The target was an HTH cro/C1-type domain-containing protein from Fusobacterium.

Target sequence: MEDIKKIGIRISFNIKKIMKEKEMKQYELAKKLNRTPENMSYFFKCLENGGASNIKTLAKIANALNVDISIFFT

Starting antibody Fv: VH: EVQLVQSGGGLVQPGRSLRLSCTASGFTDNDYGVSWVRQAPGKGLEWVGFIRYKIKGYTTEYAASVKGRFTISRDDSKSIAYLQMNSLKTEDTAVYYCTRSYDLRYYWGQGTLVTVSS VL: DVVMTQSPLSLPVTPGEPASISCRSSQSLLLSNGLTYLDWYLQKPGQSPQLLIYLASSRASGVPDRFSGSGSGTDFTLKISRVEAEDVGVYYCMQSLEPSSITFGPGTKVDIK

Modelled complex:
Amino acid sequence: MEDIKKIGIRISFNIKKIMKEKEMKQYELAKKLNRTPENMSYFFKCLENGGASNIKTLAKIANALNVDISIFFT
Amino acid sequence: EVQLVQSGGGLVQPGRSLRLSCTASGFTDNDYGVSWVRQAPGKGLEWVGFIRYKIKGYTTEYAASVKGRFTISRDDSKSIAYLQMNSLKTEDTAVYYCTRSYDLRYYWGQGTLVTVSS
Amino acid sequence: DVVMTQSPLSLPVTPGEPASISCRSSQSLLLSNGLTYLDWYLQKPGQSPQLLIYLASSRASGVPDRFSGSGSGTDFTLKISRVEAEDVGVYYCMQSLEPSSITFGPGTKVDIK
């Protein structure tokens, strides 16, 4: 439980950092994933509160950002 | 290994031009902006400008002190960024660094000394 | 323009003792995404600047855990729990709210007494 929460926060942190470095706005990421901006905000909120995310969703985000998925877990 | 290698510095007279190069080695893509930062002798770090990458339209931004005189460009086929410095002034004398992010890390070139002196 | 200040500008230190450097910004560095865009760099003599801390409190890869960053909004601190001789150099804070408006603090020169 605590380890999963820490992992979720780390993943969210790293995704947001990459988005900032690449100047990818949240609405742009949402569009690439066929999500609404609200759904994308909910994704980050869930992840930061220890909510689960599946590998498919993380892989789509990695592809949209043009990075290896492994960078999210560092 | 991932690194930024710089070239092109030197001693020039005021009013002349110089072009600096920054070659990226070991980066798997060019989907990051490139910044130039300078440091006058005995002084702190000063941001000079920034060029965005292809998807962001290669747009540029400059510090007020160099705007209109300096131009940043890039050639992604060679993984090189350039700083073209025109109408050089003695106050442009500095070590010039290129920087860019890659995979959550920040990389800095080794620095290139530009001396503008009569 | 975001103005960055640092205190002290010169910091003589004794190896083995703690050190602390303060940085202030003229506006909040906290964005609506919940992240704080304040970085710390160390420039050792004769070297390029190297990243120590990013996003106010995250230690960069390979940076010893004696370095820590903290702060909120406009007021930030870099701490070194036990100074070593290799820690000498000039420490800069940097704001990175936008790539087009990056600014650095004036630097804090850390030297051995």

All structures and binding effects described here were predicted by computer, not measured.

The first candidate combined VH p.Tyr32Phe and VL p.Ser96Leu (numbered sequentially along each chain). It was predicted to lose affinity, so the starting design remained the baseline. VH Tyr32 had rested against target Glu21 and Lys22, whereas phenylalanine kept only Lys22. VL Leu96 lost the backbone hydrogen bond that serine had made to target Lys20, and either loss could have mattered.

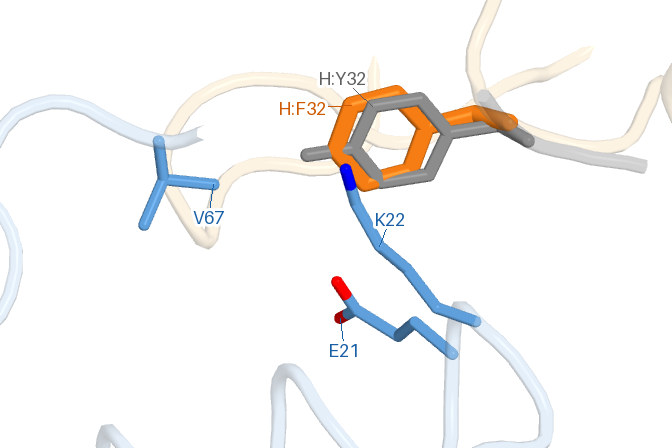
VH p.Tyr32Phe beside target Glu21, Lys22 and Val67, with the old side chain gray, the new one orange and the target residues blue. Dashes in these pictures mark polar contacts in a single prediction; the text follows the consensus of the predictions, so the two can differ.

The candidate with VH p.Tyr32Gln and VL p.Pro99Asp was expected to lose a great deal of affinity for the target. No reliable binding pose emerged. Glutamine removed the ring lying against target Glu21 and Lys22, while aspartate put a potentially repulsive charge where proline had met target Glu23.

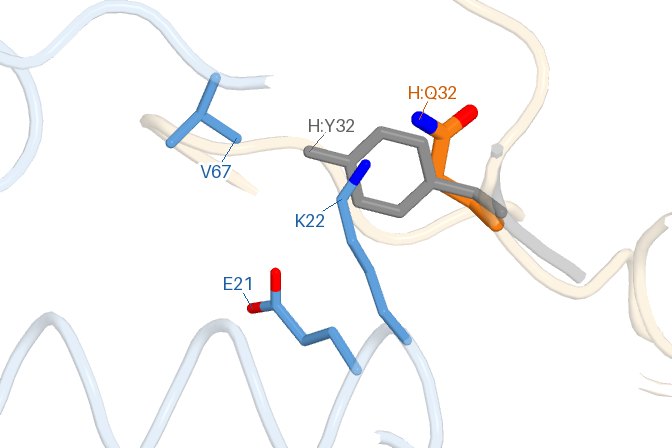
VH p.Tyr32Gln laid onto the baseline pose, with target Glu21, Lys22 and Val67.

For VH p.Ser101Arg with VL p.Ser58Arg, the predicted effect on affinity was strongly detrimental. The two small serines had sat against target Glu21 and Phe13, respectively. Arginine may have been too bulky at one or both sites, though the complex could not be modelled with enough confidence to tell.

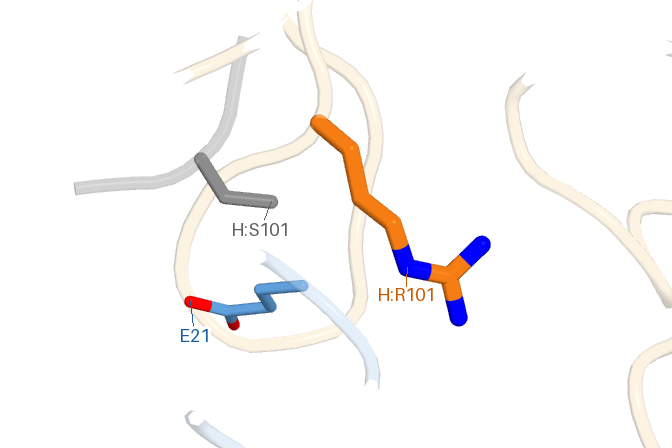
VH p.Ser101Arg and target Glu21.

Following VH p.Tyr32Glu and VH p.Arg52His, computed affinity fell far below the baseline, and the binder's placement became uncertain. VH Arg52 had formed a salt bridge with target Glu23, which a shorter, mostly neutral histidine would struggle to replace. The other mutation swapped an aromatic ring for an acid beside target Glu21, probably another poor match.

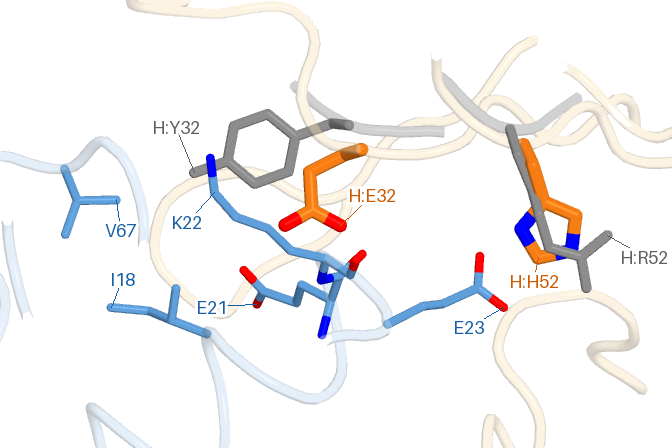
VH p.Tyr32Glu and p.Arg52His laid onto the baseline pose, with target Ile18, Glu21, Lys22, Glu23 and Val67.

The candidate carrying VH p.Phe50Tyr and VL p.Asn33Val lost predicted affinity. Tyrosine added a hydrogen bond and packing against target Glu23, but valine gave up a backbone hydrogen bond to target Lys16. Despite some gains elsewhere, VH Asp103 and Leu104 both lost their hold on target Ile71. The new hydrogen bond evidently did not pay for everything that came with it.

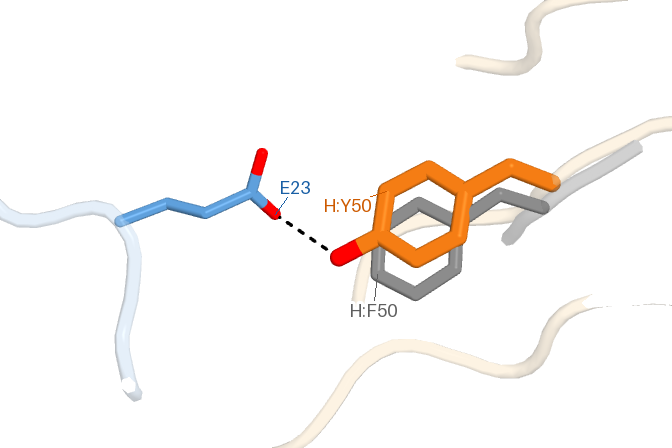
VH p.Phe50Tyr and target Glu23, with the baseline binder laid onto the candidate's pose.

With VH p.Lys56Arg and VH p.Ser101Arg, the binder was expected to lose affinity heavily, and it had no dependable pose. VH Lys56 had hydrogen-bonded to the backbone of target Glu23 and paired with target Glu28, a geometry arginine might not reproduce. Both candidates containing VH Arg101 had now fared badly, casting suspicion on it without isolating it.

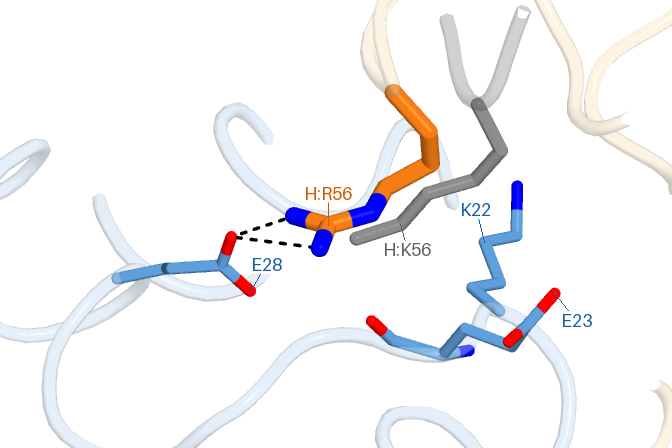
VH p.Lys56Arg with target Lys22, Glu23 and Glu28.

From VL p.Ser96Asp and VL p.Glu98Arg, no appreciable effect on affinity was expected, and neither was kept. VL Asp96 retained the backbone hydrogen bond to target Lys20 and added a salt bridge. VL Arg98 removed a negative charge near target Glu23 but only grazed Lys20. These contacts looked favorable and did not explain the flat result.

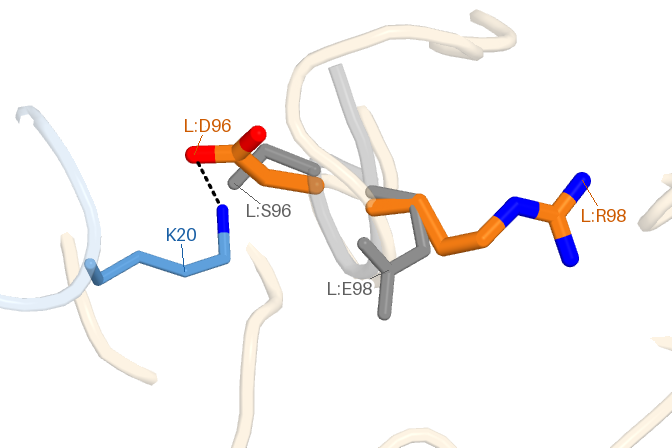
VL p.Ser96Asp and p.Glu98Arg with target Lys20.

After VH p.Asp31Tyr and VH p.Leu104Met, modelled affinity decreased relative to the baseline, and the binder adopted a different pose. VH Leu104 had nestled among target Asn14, Lys17, Ile18 and Ile71, whereas methionine lay against target Pro37, Glu38 and Ser41. VH position 31 traded hydrogen bonds to target Lys22 and Asn66 for packing against Lys20. One or both original residues probably helped set the orientation.

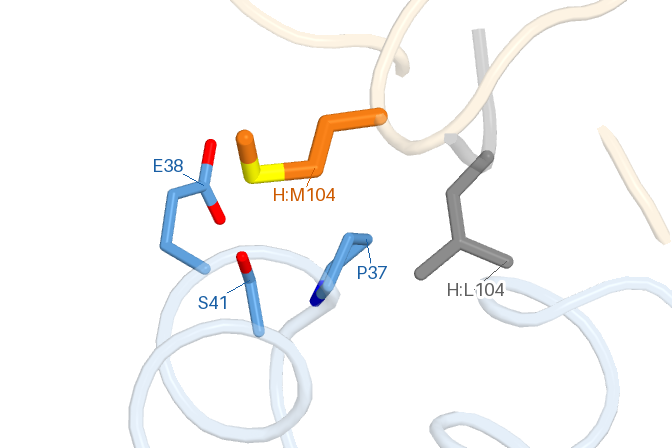
VH p.Leu104Met with target Pro37, Glu38 and Ser41, the baseline binder laid onto the candidate's pose.

The VH p.Asp103Leu and VL p.Leu31Arg candidate roughly kept its predicted affinity and was not carried forward. VH Asp103 had leaned on target Ile71, yet the more hydrophobic leucine only brushed it. VL Leu31 had scarcely reached target Lys20, and arginine found no stable partner. A new backbone hydrogen bond from VH Leu104 to target Glu21 may have offset these losses.

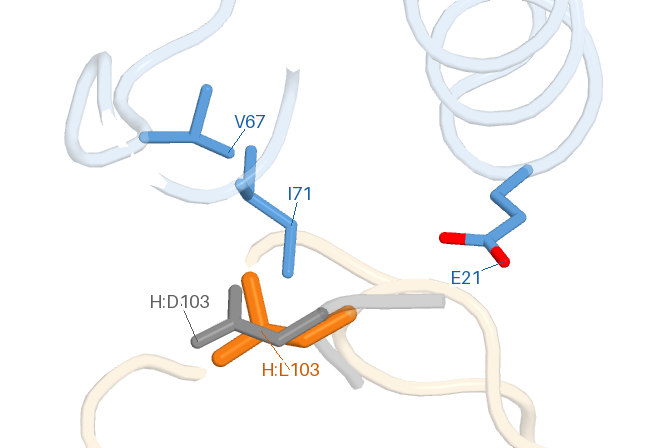
VH p.Asp103Leu with target Glu21, Val67 and Ile71.

Pairing VH p.Tyr53Asp with VH p.Leu104Tyr was expected to cost much of the affinity for the target. No trustworthy pose was found. VH Tyr53 had lain against target Lys22 and hydrogen-bonded to its backbone, which aspartate might be too short to reach. Tyrosine may also have overfilled the space VH Leu104 occupied by target Ile18 and Ile71.

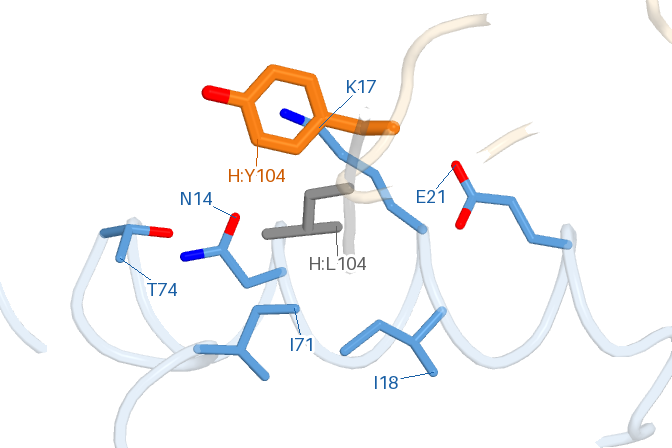
VH p.Leu104Tyr with target Asn14, Lys17, Ile18, Glu21, Ile71 and Thr74.

The computed effect of VH p.Asp103Asn and VL p.Pro99Leu on affinity was beneficial, and both mutations entered the baseline. VH Asn103 preserved the contact with target Ile71 while removing a charge beside that hydrophobic side chain. VL Leu99 kept proline's contact with target Glu23 and also reached Glu21. The gain could have come from the neutral amide, the broader packing or both.

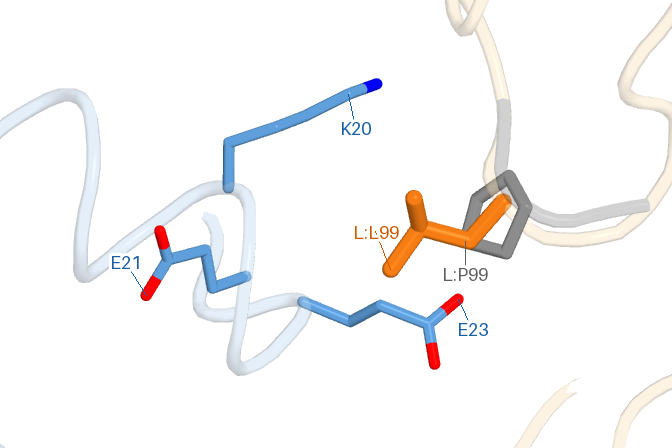
VL p.Pro99Leu with target Lys20, Glu21 and Glu23.

Following VH p.Tyr53Lys and VL p.Tyr37Gly, predicted affinity increased over that baseline, and both were carried forward. VH Lys53 kept the hydrogen bond to the backbone of target Lys22 without the ring's packing, and glycine gave up tyrosine's contact with target Lys20.

The benefit may have come through neighbors. VL Leu31 now settled against target Lys20, and VH Asp31 gained packing and a salt bridge with target Lys22, although hydrogen bonds to target Asn66 and Lys20 were lost. Removing one or both rings perhaps let the surfaces fit better.

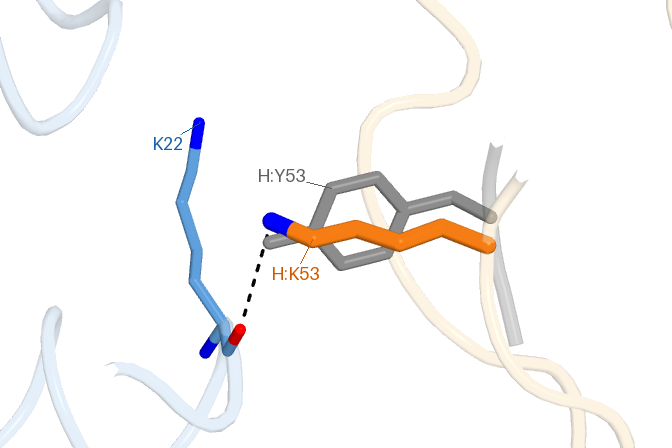
VH p.Tyr53Lys and target Lys22.

The candidate with VL p.Asn33Asp and VL p.Leu97Val suffered a large loss of predicted affinity, leaving the baseline unchanged. VL Asp33 kept the backbone hydrogen bond to target Lys16 but lost asparagine's packing there, and no salt bridge formed despite the opposite charges. Neither residue at VL position 97 touched the target steadily. So small a change in contacts did not account for the drop.

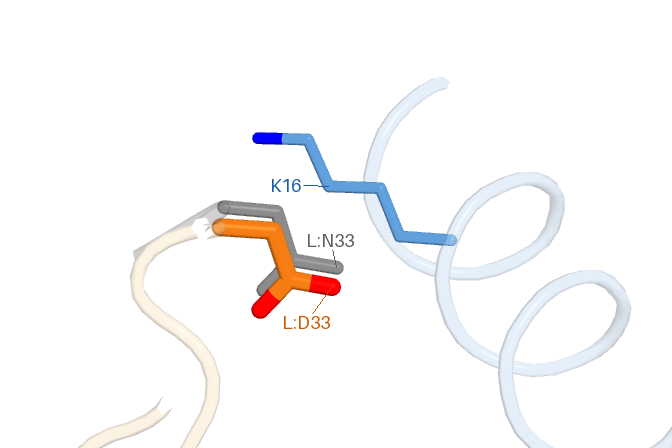
VL p.Asn33Asp and target Lys16.

A binder bearing VL p.Leu31Asp and VL p.Ser58Gln was expected to lose affinity and was set aside. VL Asp31 replaced leucine's packing against target Lys20 with a salt bridge, while glutamine met target Phe13 as serine had. Hydrogen bonds appeared elsewhere, but VL Asn33 stopped packing against target Lys16, as did VL Tyr54 against target Phe13. Exposed polar contacts compete with water and may have been worth less than the lost packing.

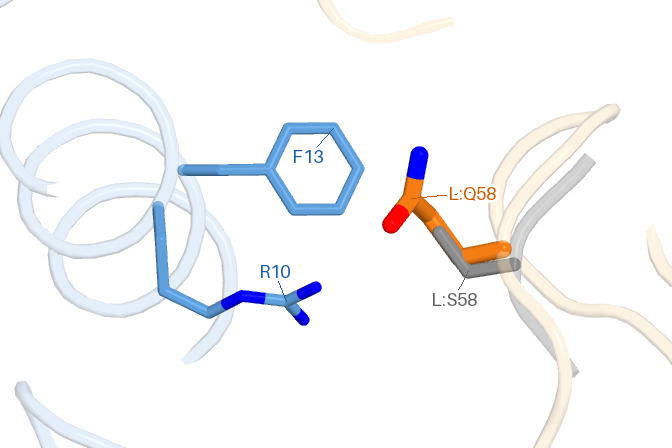
VL p.Ser58Gln with target Arg10 and Phe13.

For VH p.Ser101Asn with the reversion VL p.Gly37Tyr, the modelled effect on affinity was severely detrimental, and the baseline stood. Asparagine still touched target Glu21, and tyrosine regained target Lys20. However, VH Leu104 lost a backbone hydrogen bond to target Lys17, VL Ser96 lost a hydrogen bond to target Lys20, and VL Asn33 lost packing against target Lys16. Extra bulk at either site may have displaced these contacts.

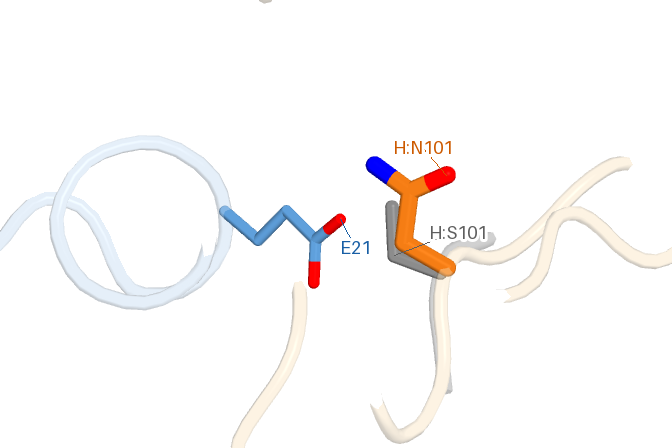
VH p.Ser101Asn and target Glu21.

The best design overall carried VH p.Tyr53Lys, VH p.Asp103Asn, VL p.Tyr37Gly and VL p.Pro99Leu. It was predicted to bind far better than the starting Fv, with moderate confidence in its interface.

Final sequence: VH: EVQLVQSGGGLVQPGRSLRLSCTASGFTDNDYGVSWVRQAPGKGLEWVGFIRKKIKGYTTEYAASVKGRFTISRDDSKSIAYLQMNSLKTEDTAVYYCTRSYNLRYYWGQGTLVTVSS VL: DVVMTQSPLSLPVTPGEPASISCRSSQSLLLSNGLTGLDWYLQKPGQSPQLLIYLASSRASGVPDRFSGSGSGTDFTLKISRVEAEDVGVYYCMQSLELSSITFGPGTKVDIK

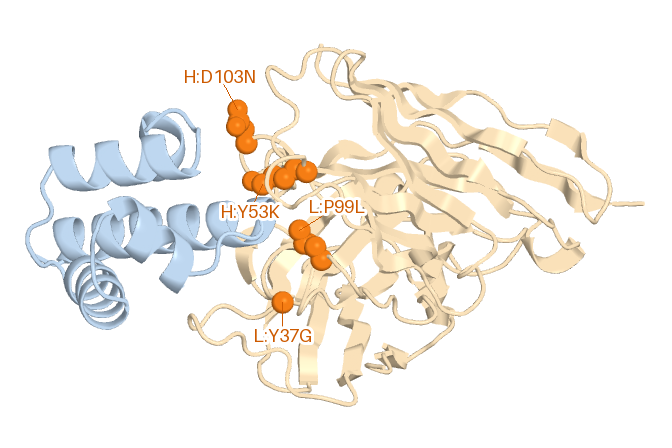
The whole final complex, with the target pale blue, the binder pale orange and the side chains that differ from the start as orange spheres.

The predictions favored a binder that gripped the target from Phe13 to Glu23 and reached across to Ile71. Leucine suited VH position 104, against target Ile18 and Ile71, while VL Leu35, Tyr54, Leu55 and Ser58 covered target Phe13. The aromatic VH Tyr32 lay over target Glu21 and Lys22, and the neutral VL Asn33 and Leu31 met target Lys16 and Lys20. Charge belonged at specific sites, with positive VH Arg52 and Lys56 facing target Glu23 and Glu28, and negative VH Asp31 and VL Glu98 facing target Lys22 and Lys25.

They also favored a neutral amide at VH 103 together with leucine at VL 99, and lysine at VH 53 together with glycine at VL 37. They argued against enlarging VH Ser101, replacing VH Tyr32, VH Leu104 or VL Asn33, and assuming that an acid beside a target lysine would help. Because every mutation came with a partner, these preferences were firmer for the pairs than for any single residue.